# Minibinder mutations against an HxlR family transcriptional regulator

The target is an HxlR family transcriptional regulator from Mycobacterium sp. 852002-50816_SCH5313054-b.

Target sequence: MALLDLLGRRWAMRVIWELRADELTFRQLQQRCSGVSASALNSRLRELREAGILGRGTDGYRLTEEGRSLLQAYEPLGRWAKRWARRQAGVAV

Starting binder sequence: SEAKEMLEGFLETVEELKEAIEKASPEELEKAIALAIGVLLGLLLEFDMKFAPDPKAWDKYMPKALKAMKEFLEFVKREREKAAAQ

Predicted structure:
Amino acid sequence: MALLDLLGRRWAMRVIWELRADELTFRQLQQRCSGVSASALNSRLRELREAGILGRGTDGYRLTEEGRSLLQAYEPLGRWAKRWARRQAGVAV
Amino acid sequence: SEAKEMLEGFLETVEELKEAIEKASPEELEKAIALAIGVLLGLLLEFDMKFAPDPKAWDKYMPKALKAMKEFLEFVKREREKAAAQ
């Protein structure tokens, strides 16, 4: 419940996605999230930090271990789901 | 509109995934649930990527997608409870 409400806030999932590879400063995130206001981005970052999904690193914001696990659930599960669907459809190897 | 079409596709996908979970054998139940949650989260990410910059589309359609996701998670909870009772 609380996690889904947070992920459903504008820009929340986008911020997590943009932090997938590197630490990013506030300005870099704002540039990557084209159209986000500083107020909205600041609120999202605070909410995601309070939820333990991101934190401050040496050079900007970074995903925590929990944030990386959430991000990895997106991608690997999507690929796993495609393979699983093929097995259910009886696709021969 | 594109946002409306994505919402409609999301809602249709929710119903298809519910059916798959209902038909899953007991040994496949948790795999079917994990698959469904991942598919729906991926669709929500795609919506966020496309429509976060468009507050009119977001405000009109994202709440409906989130409501459907919350209802889906309640459905999952009930399916797990049924399996545990057996």

All structures and outcomes here come from a prediction model rather than from measurement, and real binding may differ.

## Step 1: leucine 45 to glutamine

Q: In the starting binder, our first template, Leu45 on helix 2 rests against target Met13, Trp17 and Tyr74. How does a polar replacement fare?

A: Predicted affinity rises, and the variant becomes the template. Gln45 keeps Met13 and Tyr74 but leaves Trp17, so the contacts alone do not explain the gain.

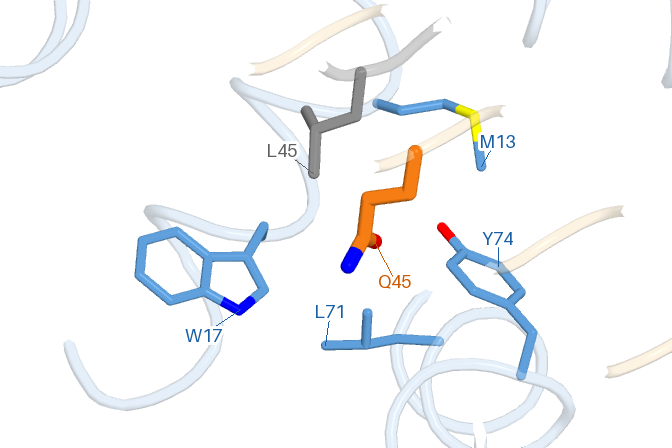
Leucine 45 to glutamine near target Met13, Trp17 and Tyr74, with the old side chain gray, the new one orange and target residues blue. Dashes in these pictures mark polar contacts in a single prediction; the text follows the consensus of the predictions, so the two can differ.

## Step 2: alanine 52 to serine

Q: Binder Ala52, in a loop, touches target Trp11 and hydrogen-bonds through its backbone to Arg10. What does adding a hydroxyl do?

A: Predicted affinity falls, so the template stays. Ser52 gains a hydrogen bond to the target's Trp11 backbone while binder Asp48 loses one there, possibly a poor trade.

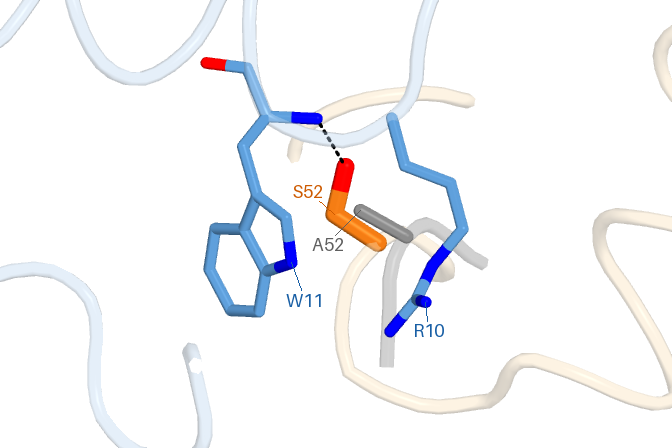
Alanine 52 to serine beside target Arg10 and Trp11.

## Step 3: leucine 17 to aspartate, leucine 44 to lysine, aspartate 48 to serine, methionine 49 to lysine

Q: Binder Leu17 meets target Trp84, Leu44 grazes Leu4 and Met13, Asp48 hydrogen-bonds to the Trp11 and Arg14 backbone, and Met49 lies against Arg14 and Trp17. What follows?

A: Predicted affinity decreases sharply, and the variant is dropped. No reliable complex emerges. Charging hydrophobic positions and removing the aspartate could each contribute.

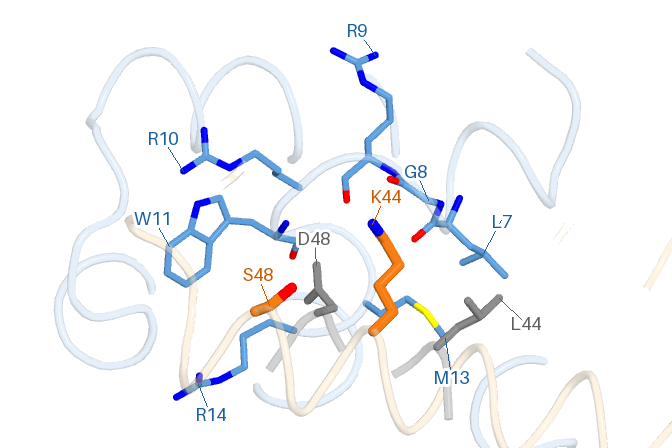
Aspartate 48 to serine and leucine 44 to lysine, overlaid on the template's pose near target Trp11, Met13 and Arg14.

## Step 4: leucine 66 to phenylalanine

Q: Binder Leu66, on helix 3, contacts target Leu4 and Gly8. What happens with a ring here?

A: The mutation is computed to be unfavorable and is not kept. Phe66 additionally reaches target Leu7 and Met13, and binder Leu73 picks up Leu4. However, binder Asp48 loses its hydrogen bond to Trp11, suggesting that the bulk disturbs the fit nearby.

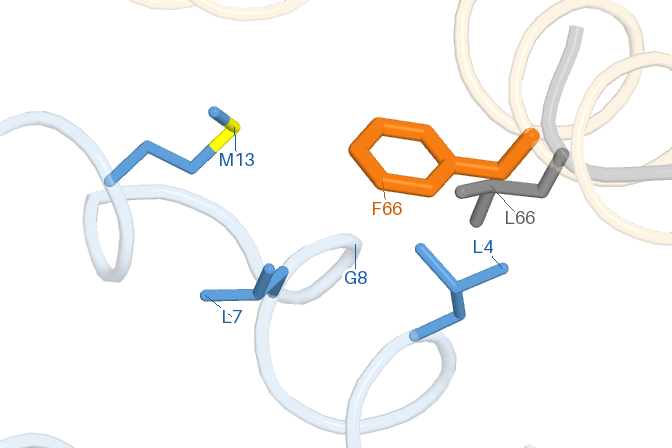
Leucine 66 to phenylalanine among target Leu4, Leu7, Gly8 and Met13.

## Step 5: leucine 17 to lysine, leucine 43 to arginine, alanine 52 to isoleucine, proline 55 to serine

Q: Binder Leu17 touches target Trp84, Leu43 brushes Ala81 and Ala85, Ala52 sits against Arg10 and Trp11, and Pro55 meets Arg10. How does this set fare?

A: Predicted affinity is much lower, and the template stands. The binder's placement becomes uncertain. Added positive charge near the target's basic residues, or crowding at position 52, may be responsible.

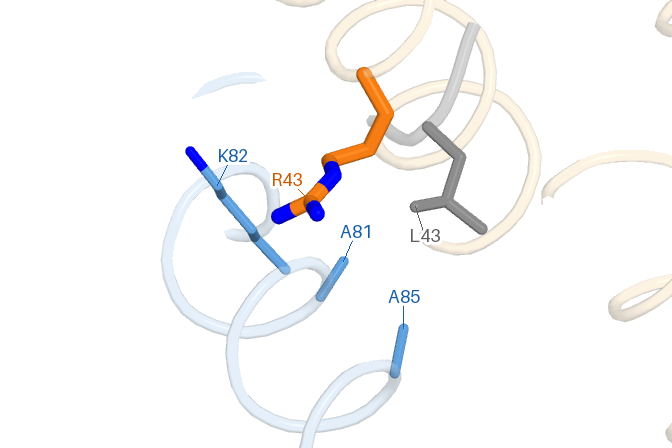
Leucine 43 to arginine, overlaid on the template's pose near target Ala81, Lys82 and Ala85.

## Step 6: leucine 17 to glutamate, leucine 41 to proline, glutamine 45 to glutamate, glutamate 46 to tryptophan

Q: Binder Leu17 contacts target Trp84, Leu41 and Gln45 share Tyr74, Gln45 also meets Met13, and Glu46 skims Lys82. What is the effect?

A: Predicted affinity falls steeply, with no dependable pose, and nothing is kept. Proline may distort binder helix 2, though the other mutations could matter too.

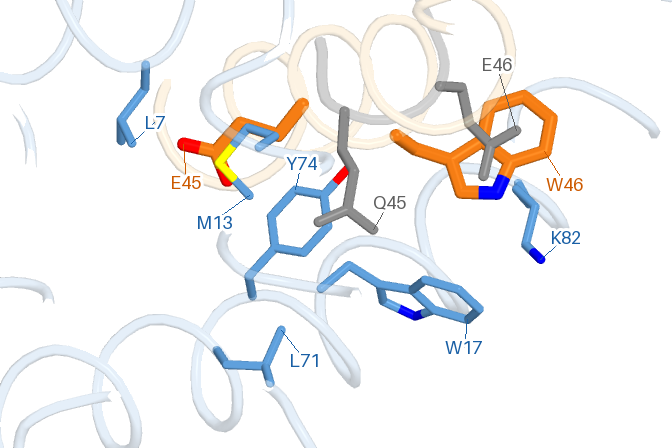
Glutamine 45 to glutamate and glutamate 46 to tryptophan near target Met13, Tyr74 and Lys82.

## Step 7: glycine 42 to tyrosine

Q: Binder Gly42, on helix 2, has no lasting contact with the target. What does a large side chain do here?

A: Predicted affinity increases, giving a new template. Tyr42 lies against target Gly78 and Lys82, and binder Gln45 gains a hydrogen bond to Tyr74. The ring probably fills space left open because the target's glycine has no side chain.

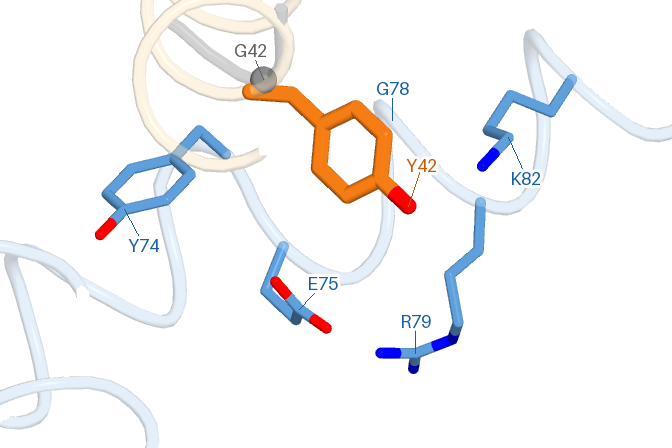
Glycine 42 to tyrosine beside target Tyr74, Gly78 and Lys82.

## Step 8: methionine 49 to phenylalanine, alanine 52 to serine

Q: Binder Met49 rests on target Arg14 and Trp17, and Ala52 on Arg10 and Trp11. How do the two mutations fare together?

A: The pair is computed to be favorable and joins the template. Phe49 keeps the same partners, which plausibly suit an aromatic ring. Ser52 again bonds to the target's Trp11 backbone, but this time binder Asp48 gains backbone hydrogen bonds to Ala12 and Met13. Serine alone was unfavorable in an earlier template, so its effect may depend on its neighbors.

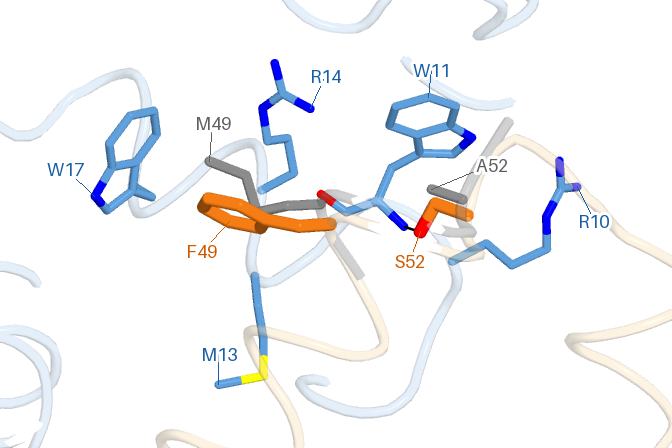
Methionine 49 to phenylalanine and alanine 52 to serine near target Arg10, Trp11, Arg14 and Trp17.

## Step 9: leucine 41 to phenylalanine, phenylalanine 49 to tyrosine

Q: Binder Leu41 touches target Tyr74, and Phe49 touches Arg14 and Trp17. What comes of enlarging both?

A: Predicted affinity is far lower, so the template is unchanged. Phe41 adds target Leu4 and Leu7, and the Tyr49 backbone hydrogen-bonds to Arg14. Yet binder Asp48 loses its packing against Trp11 and its bonds to Ala12 and Met13, which likely outweighs those additions.

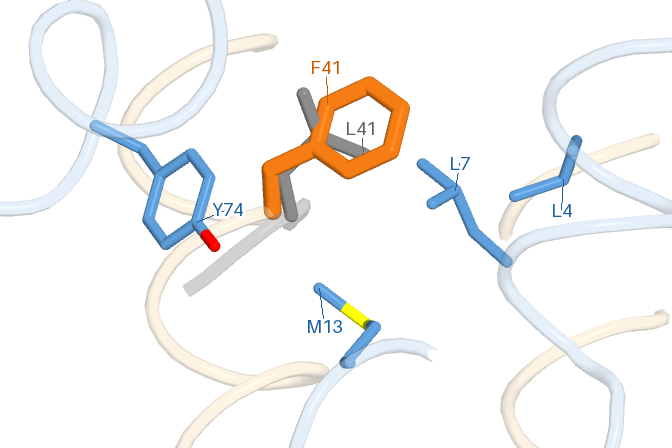
Leucine 41 to phenylalanine among target Leu4, Leu7, Met13 and Tyr74.

## Step 10: glycine 38 to valine, phenylalanine 49 to methionine, leucine 66 to tryptophan, leucine 73 to tyrosine

Q: Binder Gly38 lightly touches target Ala73, Tyr74 and Leu77, Phe49 meets Arg14 and Trp17, Leu66 meets Leu4 and Gly8, and Leu73 grazes Leu4. What results?

A: The set is computed to be strongly unfavorable and is discarded. No trustworthy pose remains. Crowding is plausible, since a smaller ring at position 66 was already unfavorable.

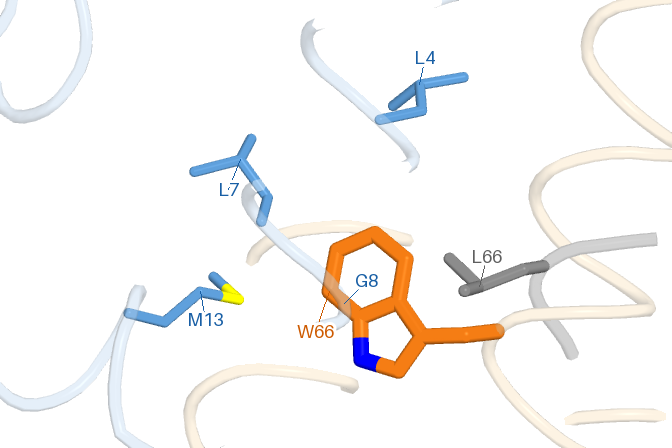
Leucine 66 to tryptophan near target Leu4, Leu7, Gly8 and Met13.

## Step 11: valine 39 to isoleucine, leucine 41 to histidine

Q: Binder Val39 just reaches target Leu77, while Leu41 presses against Tyr74. How does this pair do?

A: Predicted affinity decreases greatly, and the template stays. The complex is no longer reliably placed. Polar histidine may suit this hydrophobic patch poorly, but it is not tested alone.

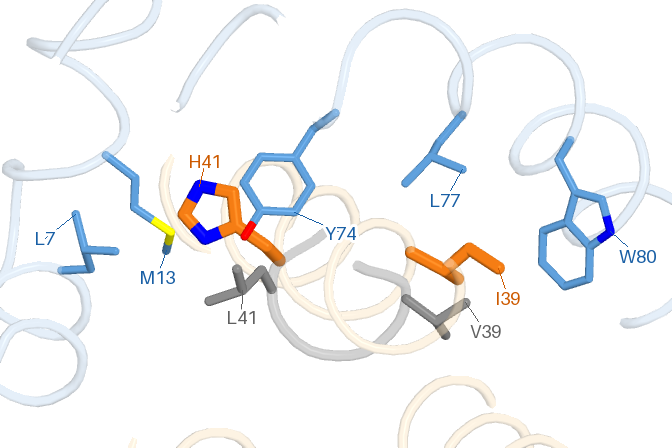
Leucine 41 to histidine and valine 39 to isoleucine near target Tyr74, Leu77 and Trp80.

## Step 12: leucine 41 to phenylalanine, serine 52 to leucine

Q: Binder Leu41 contacts target Tyr74, and Ser52 hydrogen-bonds to Arg10 and the Trp11 backbone. What do these mutations bring?

A: Predicted affinity falls a long way, and neither is kept. The model settles on no clear pose. Leu52 lacks the hydroxyl and may crowd the target's loop, while Phe41 also featured in step 9's decline.

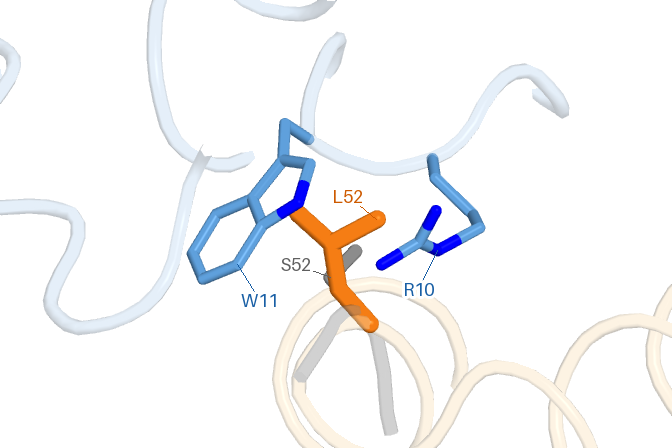
Serine 52 to leucine, overlaid on the template's pose beside target Arg10 and Trp11.

## Step 13: aspartate 48 to leucine

Q: Binder Asp48 hydrogen-bonds to the target backbone from Trp11 through Arg14. What happens with a nonpolar side chain of similar size?

A: Predicted affinity is far lower, with no credible pose, and Asp48 stays. These target residues lie at the start of a helix, where backbone NH groups typically need partners. A carboxylate can accept their hydrogen bonds, whereas leucine probably buries them unsatisfied.

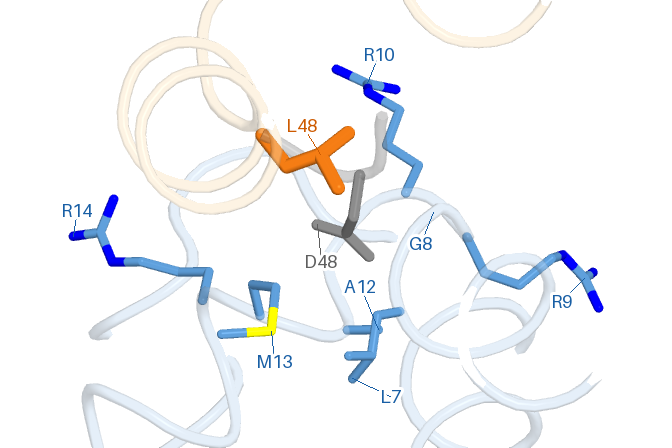
Aspartate 48 to leucine near target Arg10, Ala12, Met13 and Arg14.

## Step 14: proline 55 to glutamate, tryptophan 58 to phenylalanine, alanine 65 to methionine, leucine 66 to methionine

Q: On binder helix 3, Pro55 touches target Arg10, Trp58 covers Gly8, Arg9 and Arg10, Ala65 has no steady partner, and Leu66 meets Leu4 and Gly8. What follows?

A: Predicted affinity rises, and all four enter the template. Each position keeps its partners, with Met65 still making no steady contact. Binder Leu73 gains target Leu4, while Tyr42 and Glu46 lose Lys82 and Gln45 loses a hydrogen bond to Glu75. These contacts do not clearly explain the gain, though Glu55 may complement the nearby arginines.

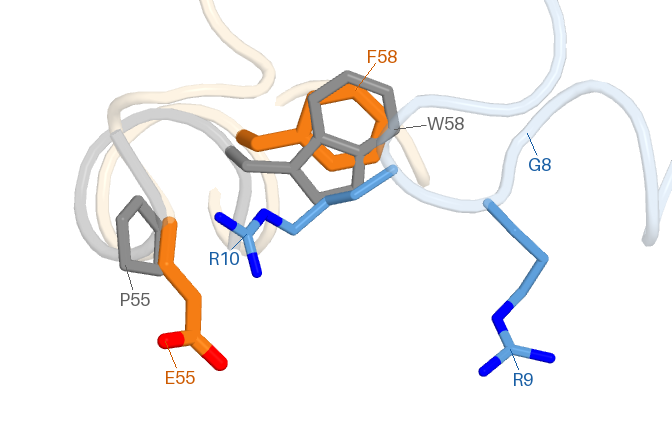
Tryptophan 58 to phenylalanine and proline 55 to glutamate beside target Gly8, Arg9 and Arg10.

## Step 15: leucine 35 to phenylalanine

Q: Binder Leu35, on helix 2, leans on target Leu77. What does an aromatic replacement do?

A: Predicted affinity is essentially unchanged, and the template keeps leucine. Phe35 touches the same target residue, so the extra bulk apparently adds little.

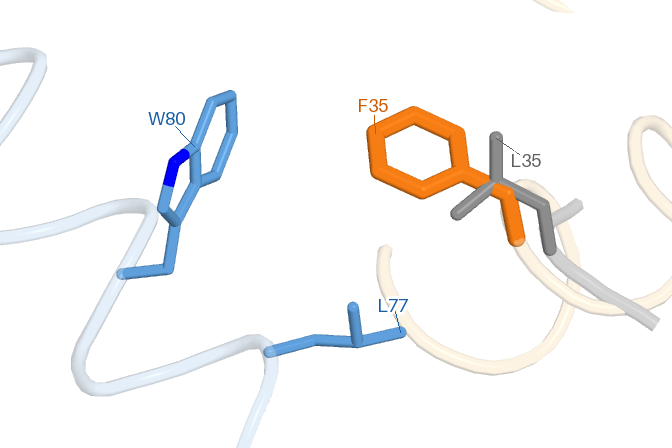
Leucine 35 to phenylalanine near target Leu77 and Trp80.

## Step 16: leucine 41 to serine, tyrosine 42 to arginine, serine 52 to isoleucine, phenylalanine 58 to threonine

Q: Binder Leu41 touches target Tyr74, Tyr42 spans Tyr74, Gly78 and Ala81, Ser52 bonds to Arg10 and Trp11, and Phe58 covers Gly8 through Arg10. What is the outcome?

A: Predicted affinity decreases steeply, and the set is dropped. No convincing pose is found, perhaps because packing is stripped from both target patches at once.

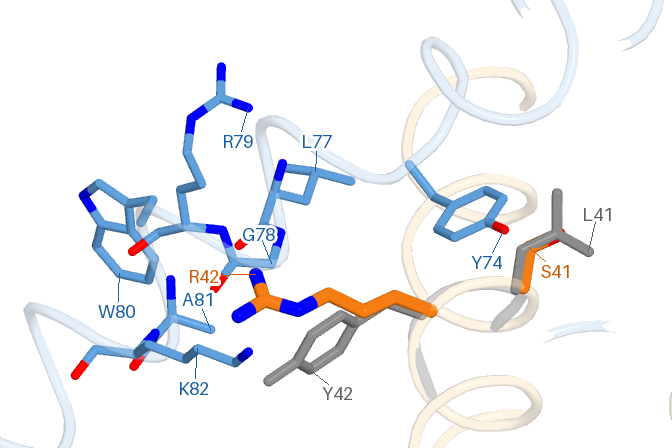
Tyrosine 42 to arginine and leucine 41 to serine, overlaid on the template's pose near target Tyr74, Gly78 and Ala81.

## Step 17: glutamine 45 to isoleucine, serine 52 to aspartate, glutamate 55 to arginine, methionine 66 to glutamine

Q: Binder Gln45 touches target Met13 and Trp17 and hydrogen-bonds to Tyr74, Ser52 bonds to Arg10 and Trp11, Glu55 meets Arg10, and Met66 meets Leu4 and Gly8. How does this variant fare?

A: It is computed to be highly unfavorable, so the template holds. Its position on the target is uncertain. Ile45 cannot hydrogen-bond through its side chain and Arg55 may repel target Arg10, but neither effect is isolated.

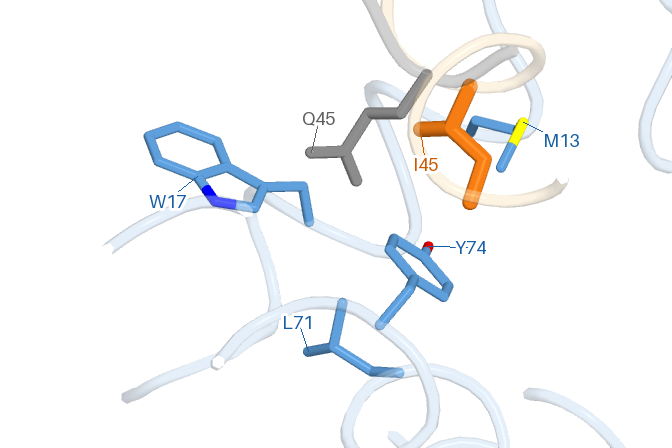
Glutamine 45 to isoleucine, overlaid on the template's pose near target Met13, Trp17 and Tyr74.

## Step 18: aspartate 48 to glutamine, methionine 69 to leucine

Q: Binder Asp48 bonds to the target backbone from Trp11 through Arg14, and Met69 rests on Leu4. What do these related side chains do?

A: Predicted affinity is lower, and both are set aside. Gln48 gains backbone bonds to target Leu7 and Arg9 but loses Arg14 and its packing against Trp11. Leu69 keeps Leu4, while binder Tyr42 loses Ala81. A longer, neutral side chain may cap the target's helix less well, though Leu69 could contribute.

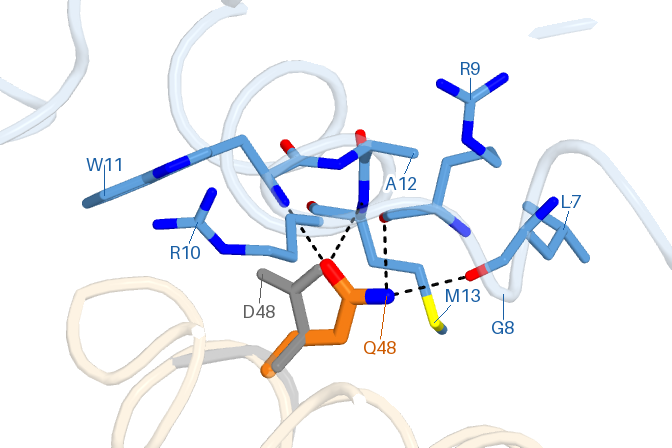
Aspartate 48 to glutamine near target Leu7, Arg9, Trp11, Ala12 and Met13.

## Step 19: serine 52 to glutamine, phenylalanine 58 to serine

Q: Binder Ser52 hydrogen-bonds to target Arg10 and Trp11, and Phe58 lies over Gly8, Arg9 and Arg10. What is the effect?

A: Predicted affinity falls sharply, and the template remains. No reliable pose is obtained. Gln52 may be too long, and Ser58 too small to cover the target's loop.

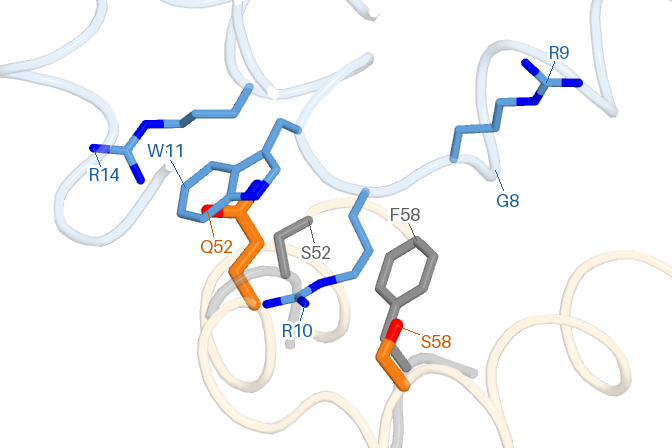
Serine 52 to glutamine and phenylalanine 58 to serine near target Gly8, Arg9, Arg10 and Trp11.

## The final design and what the target favors

The best design is the template from step 14, carrying Tyr42, Gln45, Phe49, Ser52, Glu55, Phe58, Met65 and Met66. Its predicted affinity is far higher than the starting binder's, and its interface is modelled with confidence.

Final binder sequence: SEAKEMLEGFLETVEELKEAIEKASPEELEKAIALAIGVLLYLLQEFDFKFSPDEKAFDKYMPKMMKAMKEFLEFVKREREKAAAQ

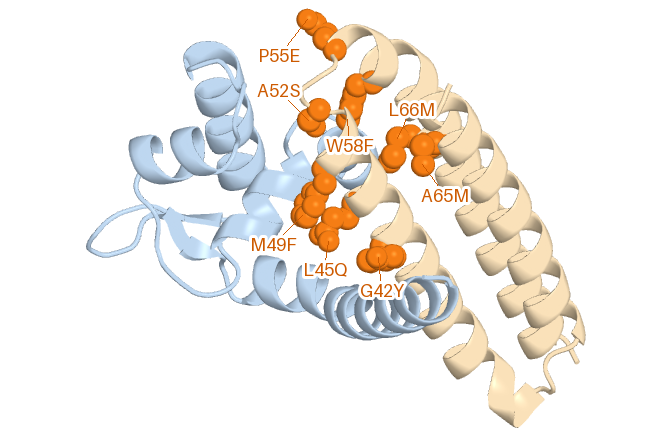
The final complex, with the target pale blue, the binder pale orange and side chains that differ from the start as orange spheres.

The predictions favor a short, acidic side chain at binder position 48, bonding to the target backbone from Trp11 through Arg14. Beside it they favor an aromatic Phe49 against target Arg14 and Trp17, paired with a small Ser52 at Trp11. Around target Tyr74 and Gly78, they favor a hydrophobic Leu41, a space-filling Tyr42 and a hydrogen-bonding Gln45. On binder helix 3, the favored arrangement puts Glu55 and Phe58 at target Arg10, flexible methionines 66 and 69 on Leu4, and Lys70 in a salt bridge with Asp5.

The predictions disfavor leucine at binder position 48, a ring at 66, and added contacts that cost Asp48 its hydrogen bonds. Replacing Leu41, going larger than serine at 52 or removing the ring at 58 also looks risky, although those mutations are only tested in combinations.